Minibinder variants against a hydrogenase maturation protease

A phenylalanine on a helix stood out as the only aromatic residue of this site, among aliphatic, polar and mostly acidic charged side chains. The target was a hydrogenase maturation protease from Pseudomonadota, and the binder a 77-residue minibinder. All structures and binding outcomes here were computed predictions, not measurements.

Target sequence: MQTLVLGIGNTLLSDEGIGIHVLNYLQTQQISQKTVNLVDGGTLSFSLAPLIEEAEQLIVIDAAQLHAPIGTIRYFINEEMETFLNKRQSSAHEVSLIDLLTVASLTDRLPKRRALVTVQPKKLDWGTTPSPELASAIPQIAALVIQLIEAWSISETAPAD

Starting binder sequence: QYEKLDLDEVAAAALRALAGKGIPMRPPRTVSRAEYRDLAAAFVFLAKERGVPPSEYKKVFRQGTRKLGITLDPRDQ

Computed backbone of the complex, before any changes:
């Protein structure tokens, strides 16, 4: 059983790098599951598609416009993830997360258990560190990721539909 | 709107993507998973550019691959 935890964003644009900062925080934590792969996905490319296709479970960490108070944490599980991502506009010239999920779906390798864990950013201009508000949220975001990993590990032994 | 999208254009885009990687385009064609992934990526770029609704991507992609005679190598399933 392989769980891929993918942190994405741009660490040169303040809070846009939050997914990678959470990933780095997770690397300092003792995750009880041995089959968790923590990957820095940067600003995305189709070179990530094989990793997604090989994963049985996928967790993506990213900043997102939620139209919510700064630092609000939300998550979108399974089809809710695609529903959220499809409402966002994307450039035809850039690889987006929904593009990577779509490729996995077209190739019949979309992870059945997948989640997007997001946080409402404050600052998106030049900067190598997150805003104080988002920095303080890192442990909470990481805790949610760990809870998802543990919950999916338990339900792995549940009866099939 | 998208229903008037010429499926030959989707097939041609997929063919050009495979030819760009040096893969012969004579149907029927059995492809590796890596080649199939490259085809799916090329399709996604075209579909976004042409305004295909995401709910239709799988249908249009499958119709295009069938028209080109493209099948995934069973050993790469």
């Amino acid at each position: 059983m392989q769980t891929l935890v993918l942190g994405i964003g741009n660490t040169l644009l303040s809070d846009e790098g939050i997914g990678i900062h959470v990933l780095n925080y997770l690397q300092t934590q003792q995750i009880s599951q041995k089959t968790v792969n923590l990957v820095d996905g940067g600003t995305l490319s189709f070179s990530l598609a094989p990793l997604i296709e090989e994963a049985e479970q996928l967790i993506v960490i990213d900043a997102a416009q939620l139209h919510a108070p700064i630092g609000t944490i939300r998550y979108f599980i399974n089809e809710e993830m695609e529903t959220f991502l499809n409402k966002r506009q994307s450039s035809a010239h850039e690889v987006s997360l929904i593009d990577l999920l779509t490729v996995a779906s077209l190739t019949d390798r979309l992870p059945k258990r997948r989640a997007l864990v997001t946080v409402q950013p404050k600052k998106l201009d030049w900067g190598t560190t997150p805003s104080p508000e988002l920095a303080s949220a890192i442990p909470q975001i990481a805790a949610l990721v760990i809870q998802l990993i543990e919950a999916w590990s338990i339900s792995e032994t549940a009866p099939a539909d | 709107q998208y229903e008037k999208l010429d499926l030959d254009e989707v097939a041609a885009a997929a063919l050009r993507a495979l030819a760009g990687k040096g893969i012969p385009m004579r149907p029927p064609r059995t492809v590796s998973r890596a080649e199939y992934r490259d085809l799916a990526a090329a399709f996604v770029f075209l579909a976004k550019e042409r305004g295909v609704p995401p709910s239709e991507y799988k249908k249009v992609f499958r119709q295009g691959t069938r028209k080109l005679g493209i099948t995934l190598d069973p050993r790469d399933q």

Each design was built on and compared with the working design, the best binder up to that point. Mutations always refer to the binder.

Design 1 was Arg33Glu/Phe61Val. Arg33, on helix 2, formed a salt bridge with target Glu53, hydrogen-bonded to the Thr107 backbone and lay against Arg109. Phe61, on helix 3, rested on target Leu106. Once both mutations were introduced, the predicted interaction weakened. The variant could not be placed reliably. Repulsion from Glu53 and poorer cover of Leu106 were both plausible causes.

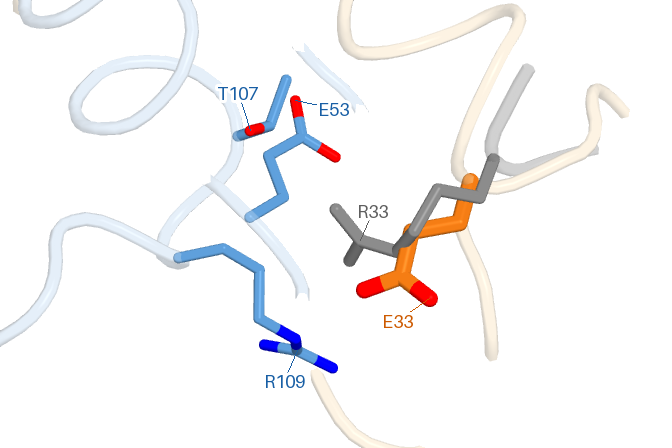
Arg33Glu overlaid on the earlier pose near target Glu53, Thr107 and Arg109, with the old side chain gray, the new one orange and target residues blue. Only one of the repeated predictions is pictured each time, with dashes for its possible hydrogen bonds; the text follows the consensus of the predictions, so the two can differ.

Design 2, Arg33Leu, replaced the same salt-bridging arginine alone. With it applied, predicted binding stayed about flat, and Arg33 was retained. Leucine lay against target Thr107 and Arg109 without the polar bonds, suggesting that nonpolar packing and the removal of a like charge beside Arg109 offset their loss.

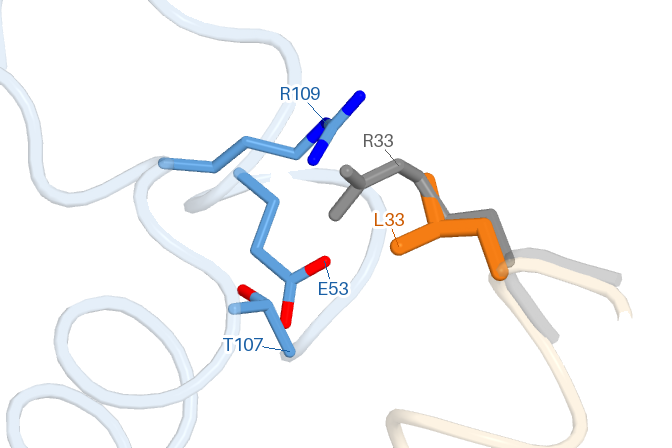
Arg33Leu beside target Glu53, Thr107 and Arg109.

Design 3, Leu46Val, changed a helix 2 residue with no lasting target contact. Against the target, the variant was predicted to outperform the working design, and it was carried forward. Valine also stayed off the target, while binder Ala40 and Phe45 eased away from target Val103 and Phe46, respectively. The contacts did not explain the gain.

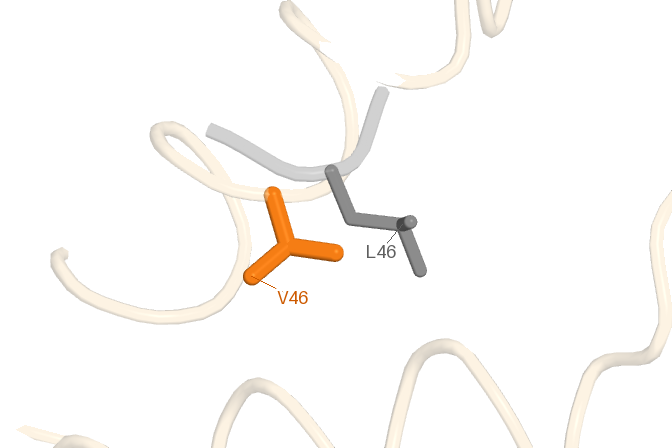
Leu46Val, with no target residue close enough to draw.

Design 4 was Ala41Lys, where the helix 2 alanine sat against target Phe46. Versus the working design, it was predicted to bind worse. Lysine reached target Val103 as well as Phe46, but a long, charged side chain probably suited this hydrophobic patch poorly.

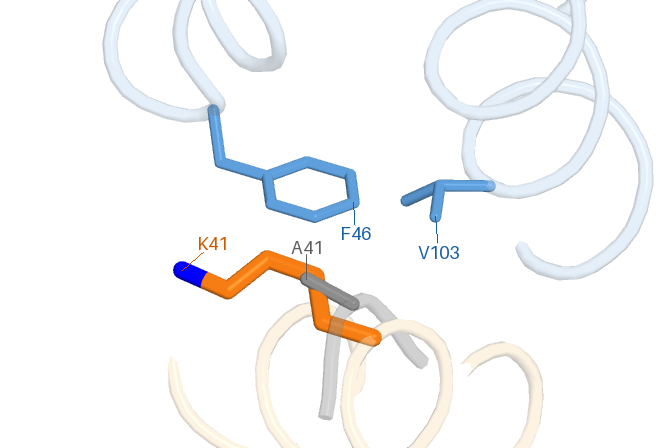
Ala41Lys beside target Phe46 and Val103.

Design 5 was Tyr36Trp/Phe43Lys/Phe45Tyr, all on helix 2. Tyr36 lay on target Thr107 and Phe43 on Leu106, while Phe45 grazed target Phe46 and Ala92. Once these were introduced, the modelled interaction weakened sharply. Trp36 still met Thr107, but Lys43 and Tyr45 held no stable contact, and binder Lys58 lost its salt bridge to target Asp108. Trading a hydrophobic ring for a charge at 43 was a likely cause, though not isolated.

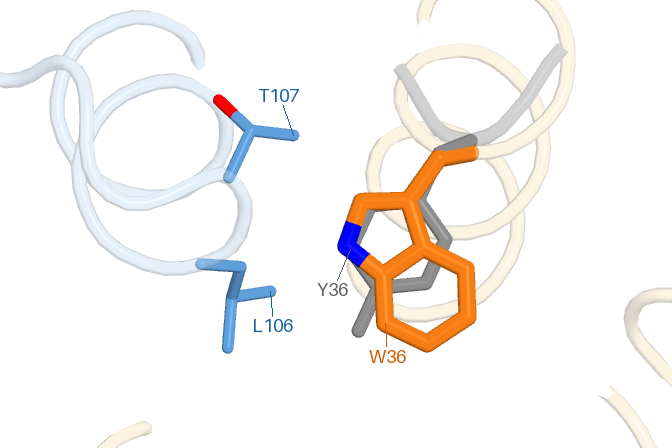
Tyr36Trp beside target Leu106 and Thr107.

Design 6 was Val44Asp/Gln77Glu. Val44, on helix 2, nestled against target Asp99, Thr102 and Val103, and the backbone of terminal Gln77 hydrogen-bonded to target Arg109. With both applied, computed binding fell steeply, and no dependable pose emerged. Burying a carboxylate beside Asp99 seemed the likelier problem, since glutamate at 77 could still offer a backbone bond.

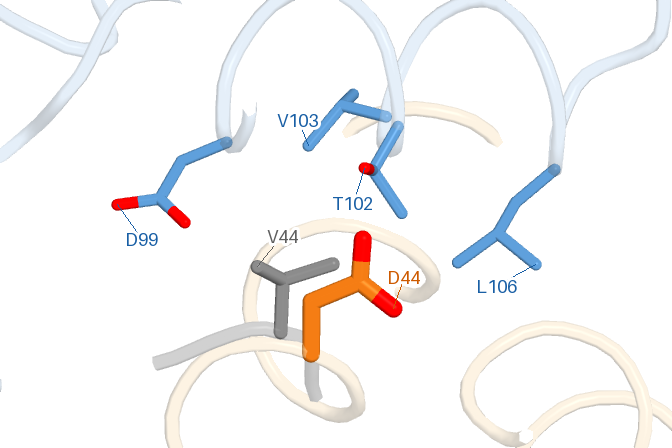
Val44Asp overlaid on the earlier pose near target Asp99, Thr102, Val103 and Leu106.

Design 7, Tyr57Leu, replaced a helix 3 ring resting on target Thr102. The variant was predicted to perform on par with the working design and was not kept. Leucine only brushed Thr102 and Leu106. Contacts gained by binder Phe45, Pro54 and Lys58, with target Phe46, Asn86 and the Ser105 backbone respectively, may have compensated.

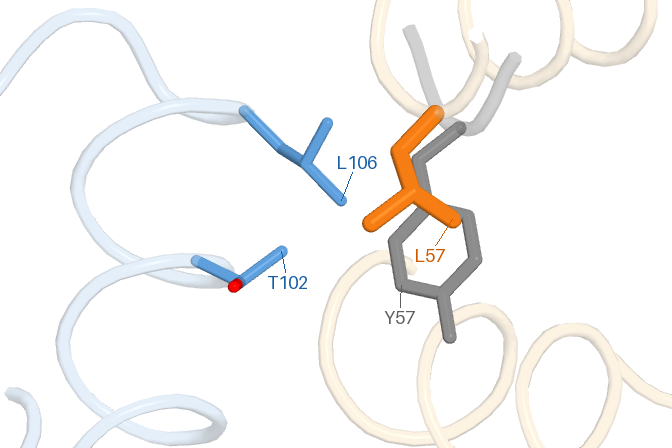
Tyr57Leu beside target Thr102 and Leu106.

Design 8 was Lys21Gly, at a helix 1 position away from the interface. Versus the working design, it was expected to bind about equally well, so Lys21 stayed. Glycine likewise made no regular contact. The bridge from binder Arg33 to target Glu53 lapsed, again suggesting that it was dispensable.

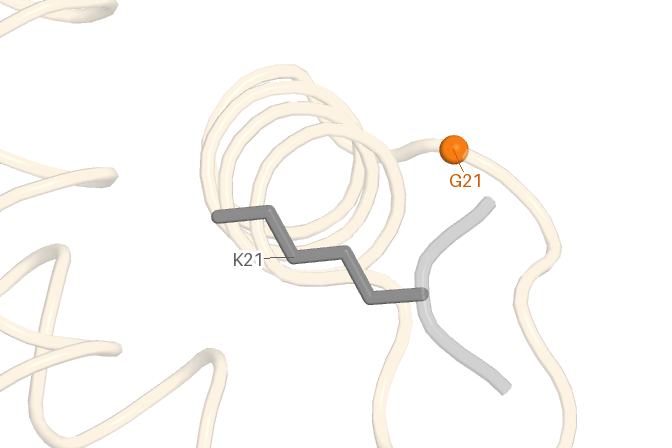
Lys21Gly with the old binder overlaid on the new pose and no target residue in range.

Design 9 was Pro28Asn/Pro54Tyr, in a loop and on helix 3 respectively. Neither proline consistently touched the target in the working design. Once both were replaced, the predicted interaction strengthened, and the pair was adopted. Asn28 remained off the target, whereas Tyr54 lay across target Asn86, Ile98 and Thr102. That added packing was a plausible reason, although neither mutation was tested alone.

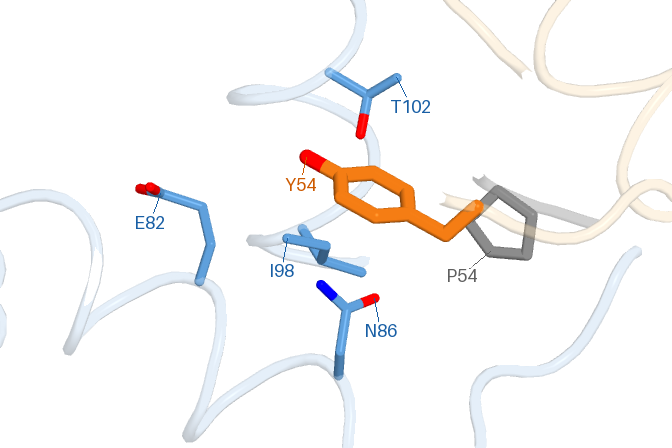
Pro54Tyr beside target Glu82, Asn86, Ile98 and Thr102.

Design 10, Ala47Leu, enlarged a helix 2 residue with no persistent target contact. With it applied, computed binding went up, and it joined the working design. Leucine did not engage the target itself. Binder Val44 gained packing against target Val103 and Tyr54 a hydrogen bond to Asp99, while Phe43 left target Leu106 and Tyr54 left Asn86. The larger side chain may have adjusted how the binder's helices sat together.

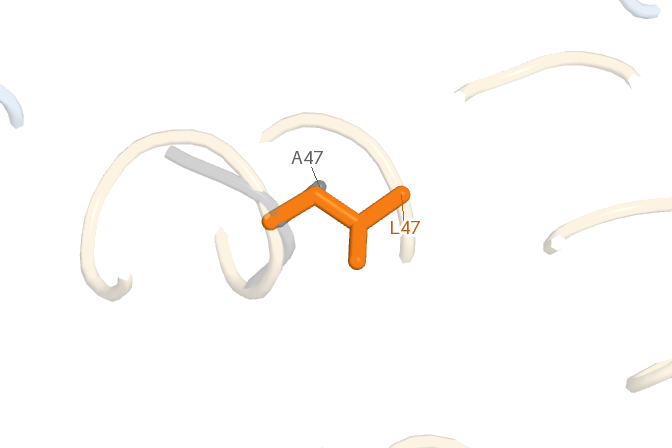
Ala47Leu, with no target residue near enough to show.

Design 11 was Tyr57Asp, at the tyrosine lying on target Thr102. Against the target, the variant was predicted to perform far worse than the working design. Aspartate held no contact and the pose shifted, with binder Val44 losing target Val103, and Lys48 losing its bond to Ser90 and its packing against Asp99. Since leucine had been tolerated, position 57 appeared to need uncharged, hydrophobic bulk.

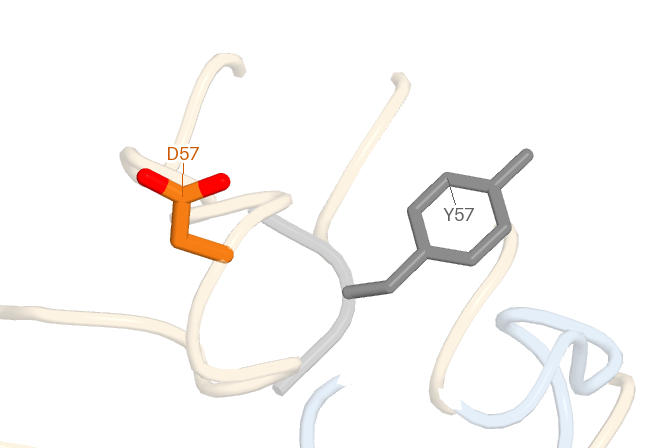
Tyr57Asp with the old binder overlaid on the new pose and no target residue in range.

Design 12, Asp6Asn, neutralized a loop residue outside the interface. Versus the working design, it was predicted to bind about as well and was set aside. Asparagine also stayed clear of the target, so this charge probably mattered little.

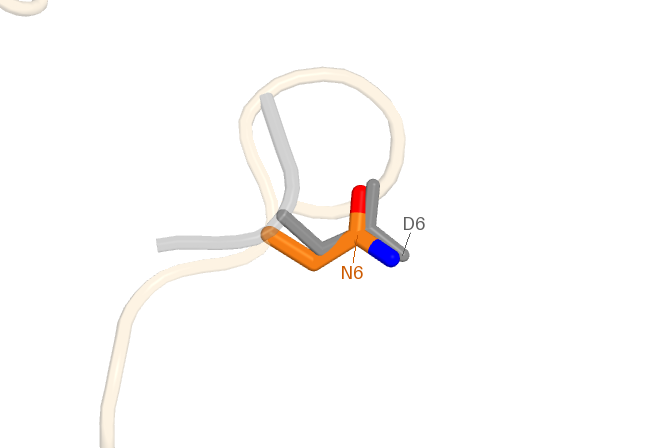
Asp6Asn, with no target residue close enough to draw.

Design 13 was Arg33Asn/Lys58Asn. Arg33 engaged target Glu53, Thr107 and Arg109, while Lys58, on helix 3, lay along target Leu106 and paired with Asp108. Once both were introduced, the modelled interaction weakened. Asn33 only skimmed Glu53 and Arg109, and Asn58 hardly reached Leu106. Binder Arg62 gained a bond to the Leu106 backbone, and Asp76 took over the Arg109 bond from Gln77. The short amides probably gave up too much packing and charge pairing together.

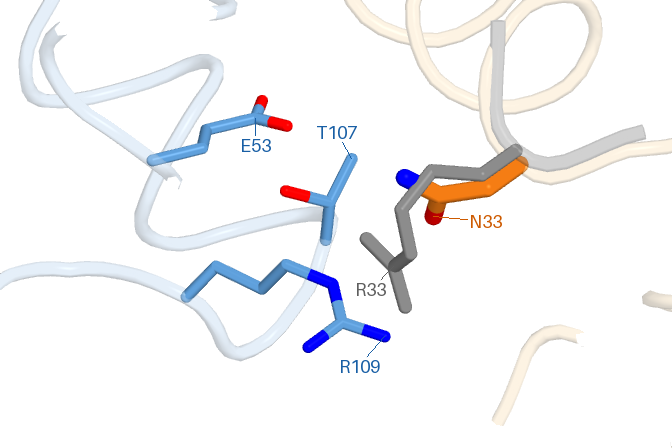
Arg33Asn beside target Glu53, Thr107 and Arg109.

Design 14, Lys58Arg, exchanged the lysine contacting target Leu106 and Asp108. With it applied, predicted binding stayed roughly level, and Lys58 remained. Arginine preserved both contacts and added hydrogen bonds to the side chain and backbone of target Ser105. Either long cation seemed sufficient.

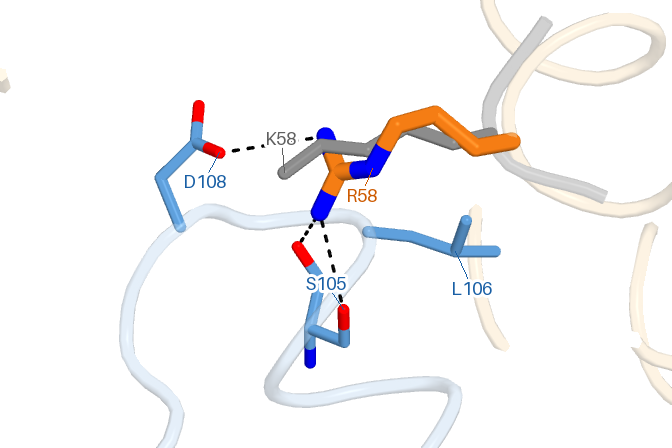
Lys58Arg beside target Ser105, Leu106 and Asp108.

Design 15 was Arg37Ile/Phe45Val/Tyr54Trp. Arg37, on helix 2, lay over target Ala49, Pro50 and Glu53, forming a salt bridge with the glutamate. Phe45 grazed target Ala92, and Tyr54 covered target Ile98 and Thr102 while bonding to Asp99. The variant was predicted to perform better than the working design and replaced it. Ile37 met Pro50 and Glu53 without a bridge, and Val45 settled on target Phe46. Trp54 spread over target Glu82, Asn86 and Ile98 and hydrogen-bonded to Thr102. Better nonpolar fit was a reasonable inference, but no single mutation could be credited.

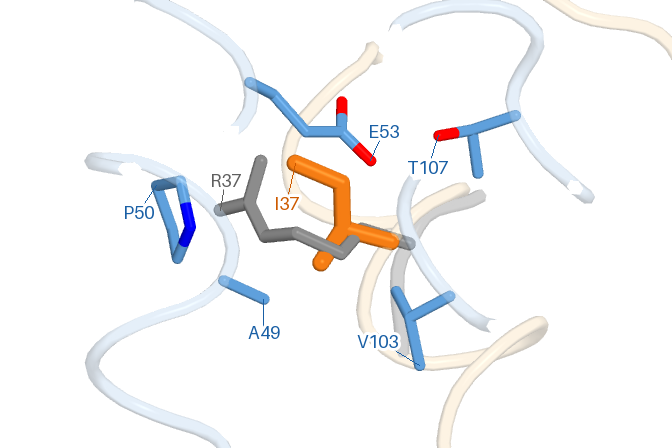
Arg37Ile beside target Ala49, Pro50, Glu53, Val103 and Thr107.

Design 16 was Arg33His/Tyr36Ser/Asp76Tyr. Arg33 still held target Glu53, Thr107 and Arg109, Tyr36 rested on Thr107, and loop residue Asp76 brushed Arg109. Versus the working design, the variant was expected to bind worse. Tyr76 packed against and hydrogen-bonded to Arg109, but His33 and Ser36 made only glancing contact. Binder Val44, Lys48 and Gln77 lost their links to target Val103, Ser90 and Arg109, respectively. The losses along helix 2 probably outweighed the new contact.

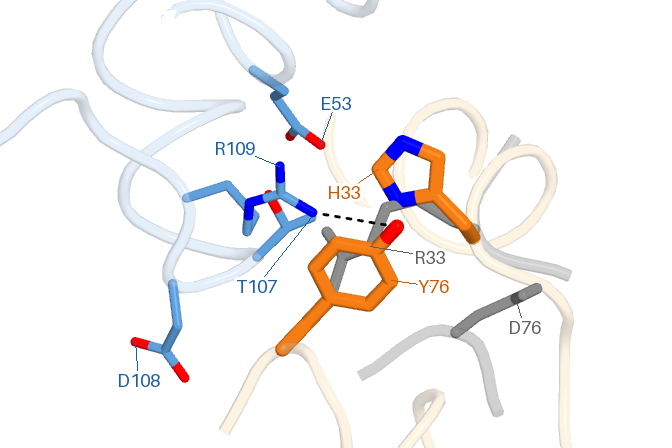
Arg33His and Asp76Tyr beside target Glu53, Thr107, Asp108 and Arg109.

Design 17 was Ala41Met/Lys58Ile, where Ala41 touched target Phe46 and Lys58 met target Leu106 and Asp108. Once both were introduced, the predicted interaction weakened. Met41 reached target Phe46 and Val103, as lysine had, and Ile58 kept Leu106 but had no salt bridge. Crowding at 41, lost charge at 58, or both could have been responsible.

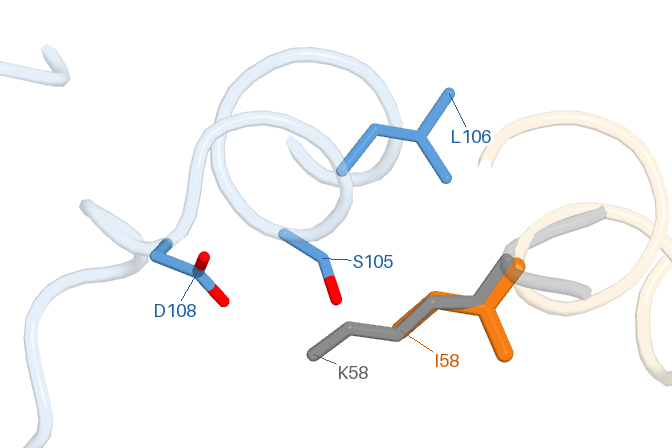
Lys58Ile beside target Ser105, Leu106 and Asp108.

The best overall was design 15, carrying Pro28Asn/Arg37Ile/Phe45Val/Leu46Val/Ala47Leu/Pro54Trp relative to the start. It was predicted to bind far better than the starting binder, with a confidently modelled interface.

Final binder sequence: QYEKLDLDEVAAAALRALAGKGIPMRPNRTVSRAEYIDLAAAFVVVLKERGVPWSEYKKVFRQGTRKLGITLDPRDQ

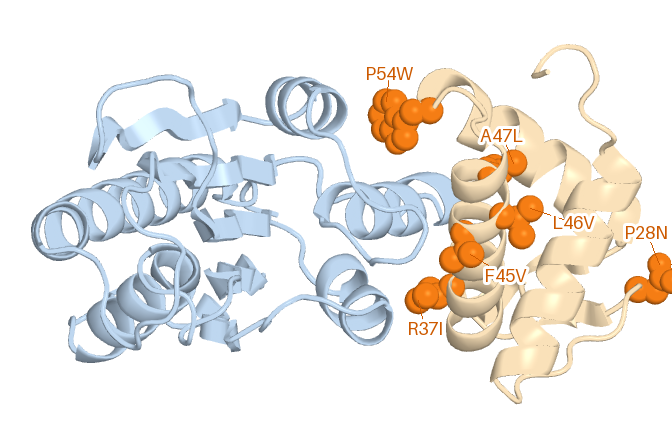
The final complex, with the target pale blue, the binder pale orange and side chains that differ from the start as orange spheres.

The predictions favored hydrophobic cover of target Phe46 and of the helix running from Ile98 to Thr107. On binder helix 2, this meant Tyr36, small alanines at 40 and 41, and branched nonpolar residues at 37, 44 and 45. On helix 3, it meant a large aromatic at 54, tyrosine or leucine at 57, and Phe61. Binder Val46 and Leu47 helped without steady contacts of their own. Around this core, binder Lys48, never varied, paired with target Asp99, and lysine or arginine at 58 paired with target Asp108. Position 33 accepted arginine or leucine, both able to pack against target Arg109.

The predictions disfavored lysine at binder position 41 and especially aspartate at 57. Less certainly, because the mutations came in groups, they argued against charge at 43 or 44, bulk at 41, shorter polar residues at 33 and 36, and loss of the cation at 58.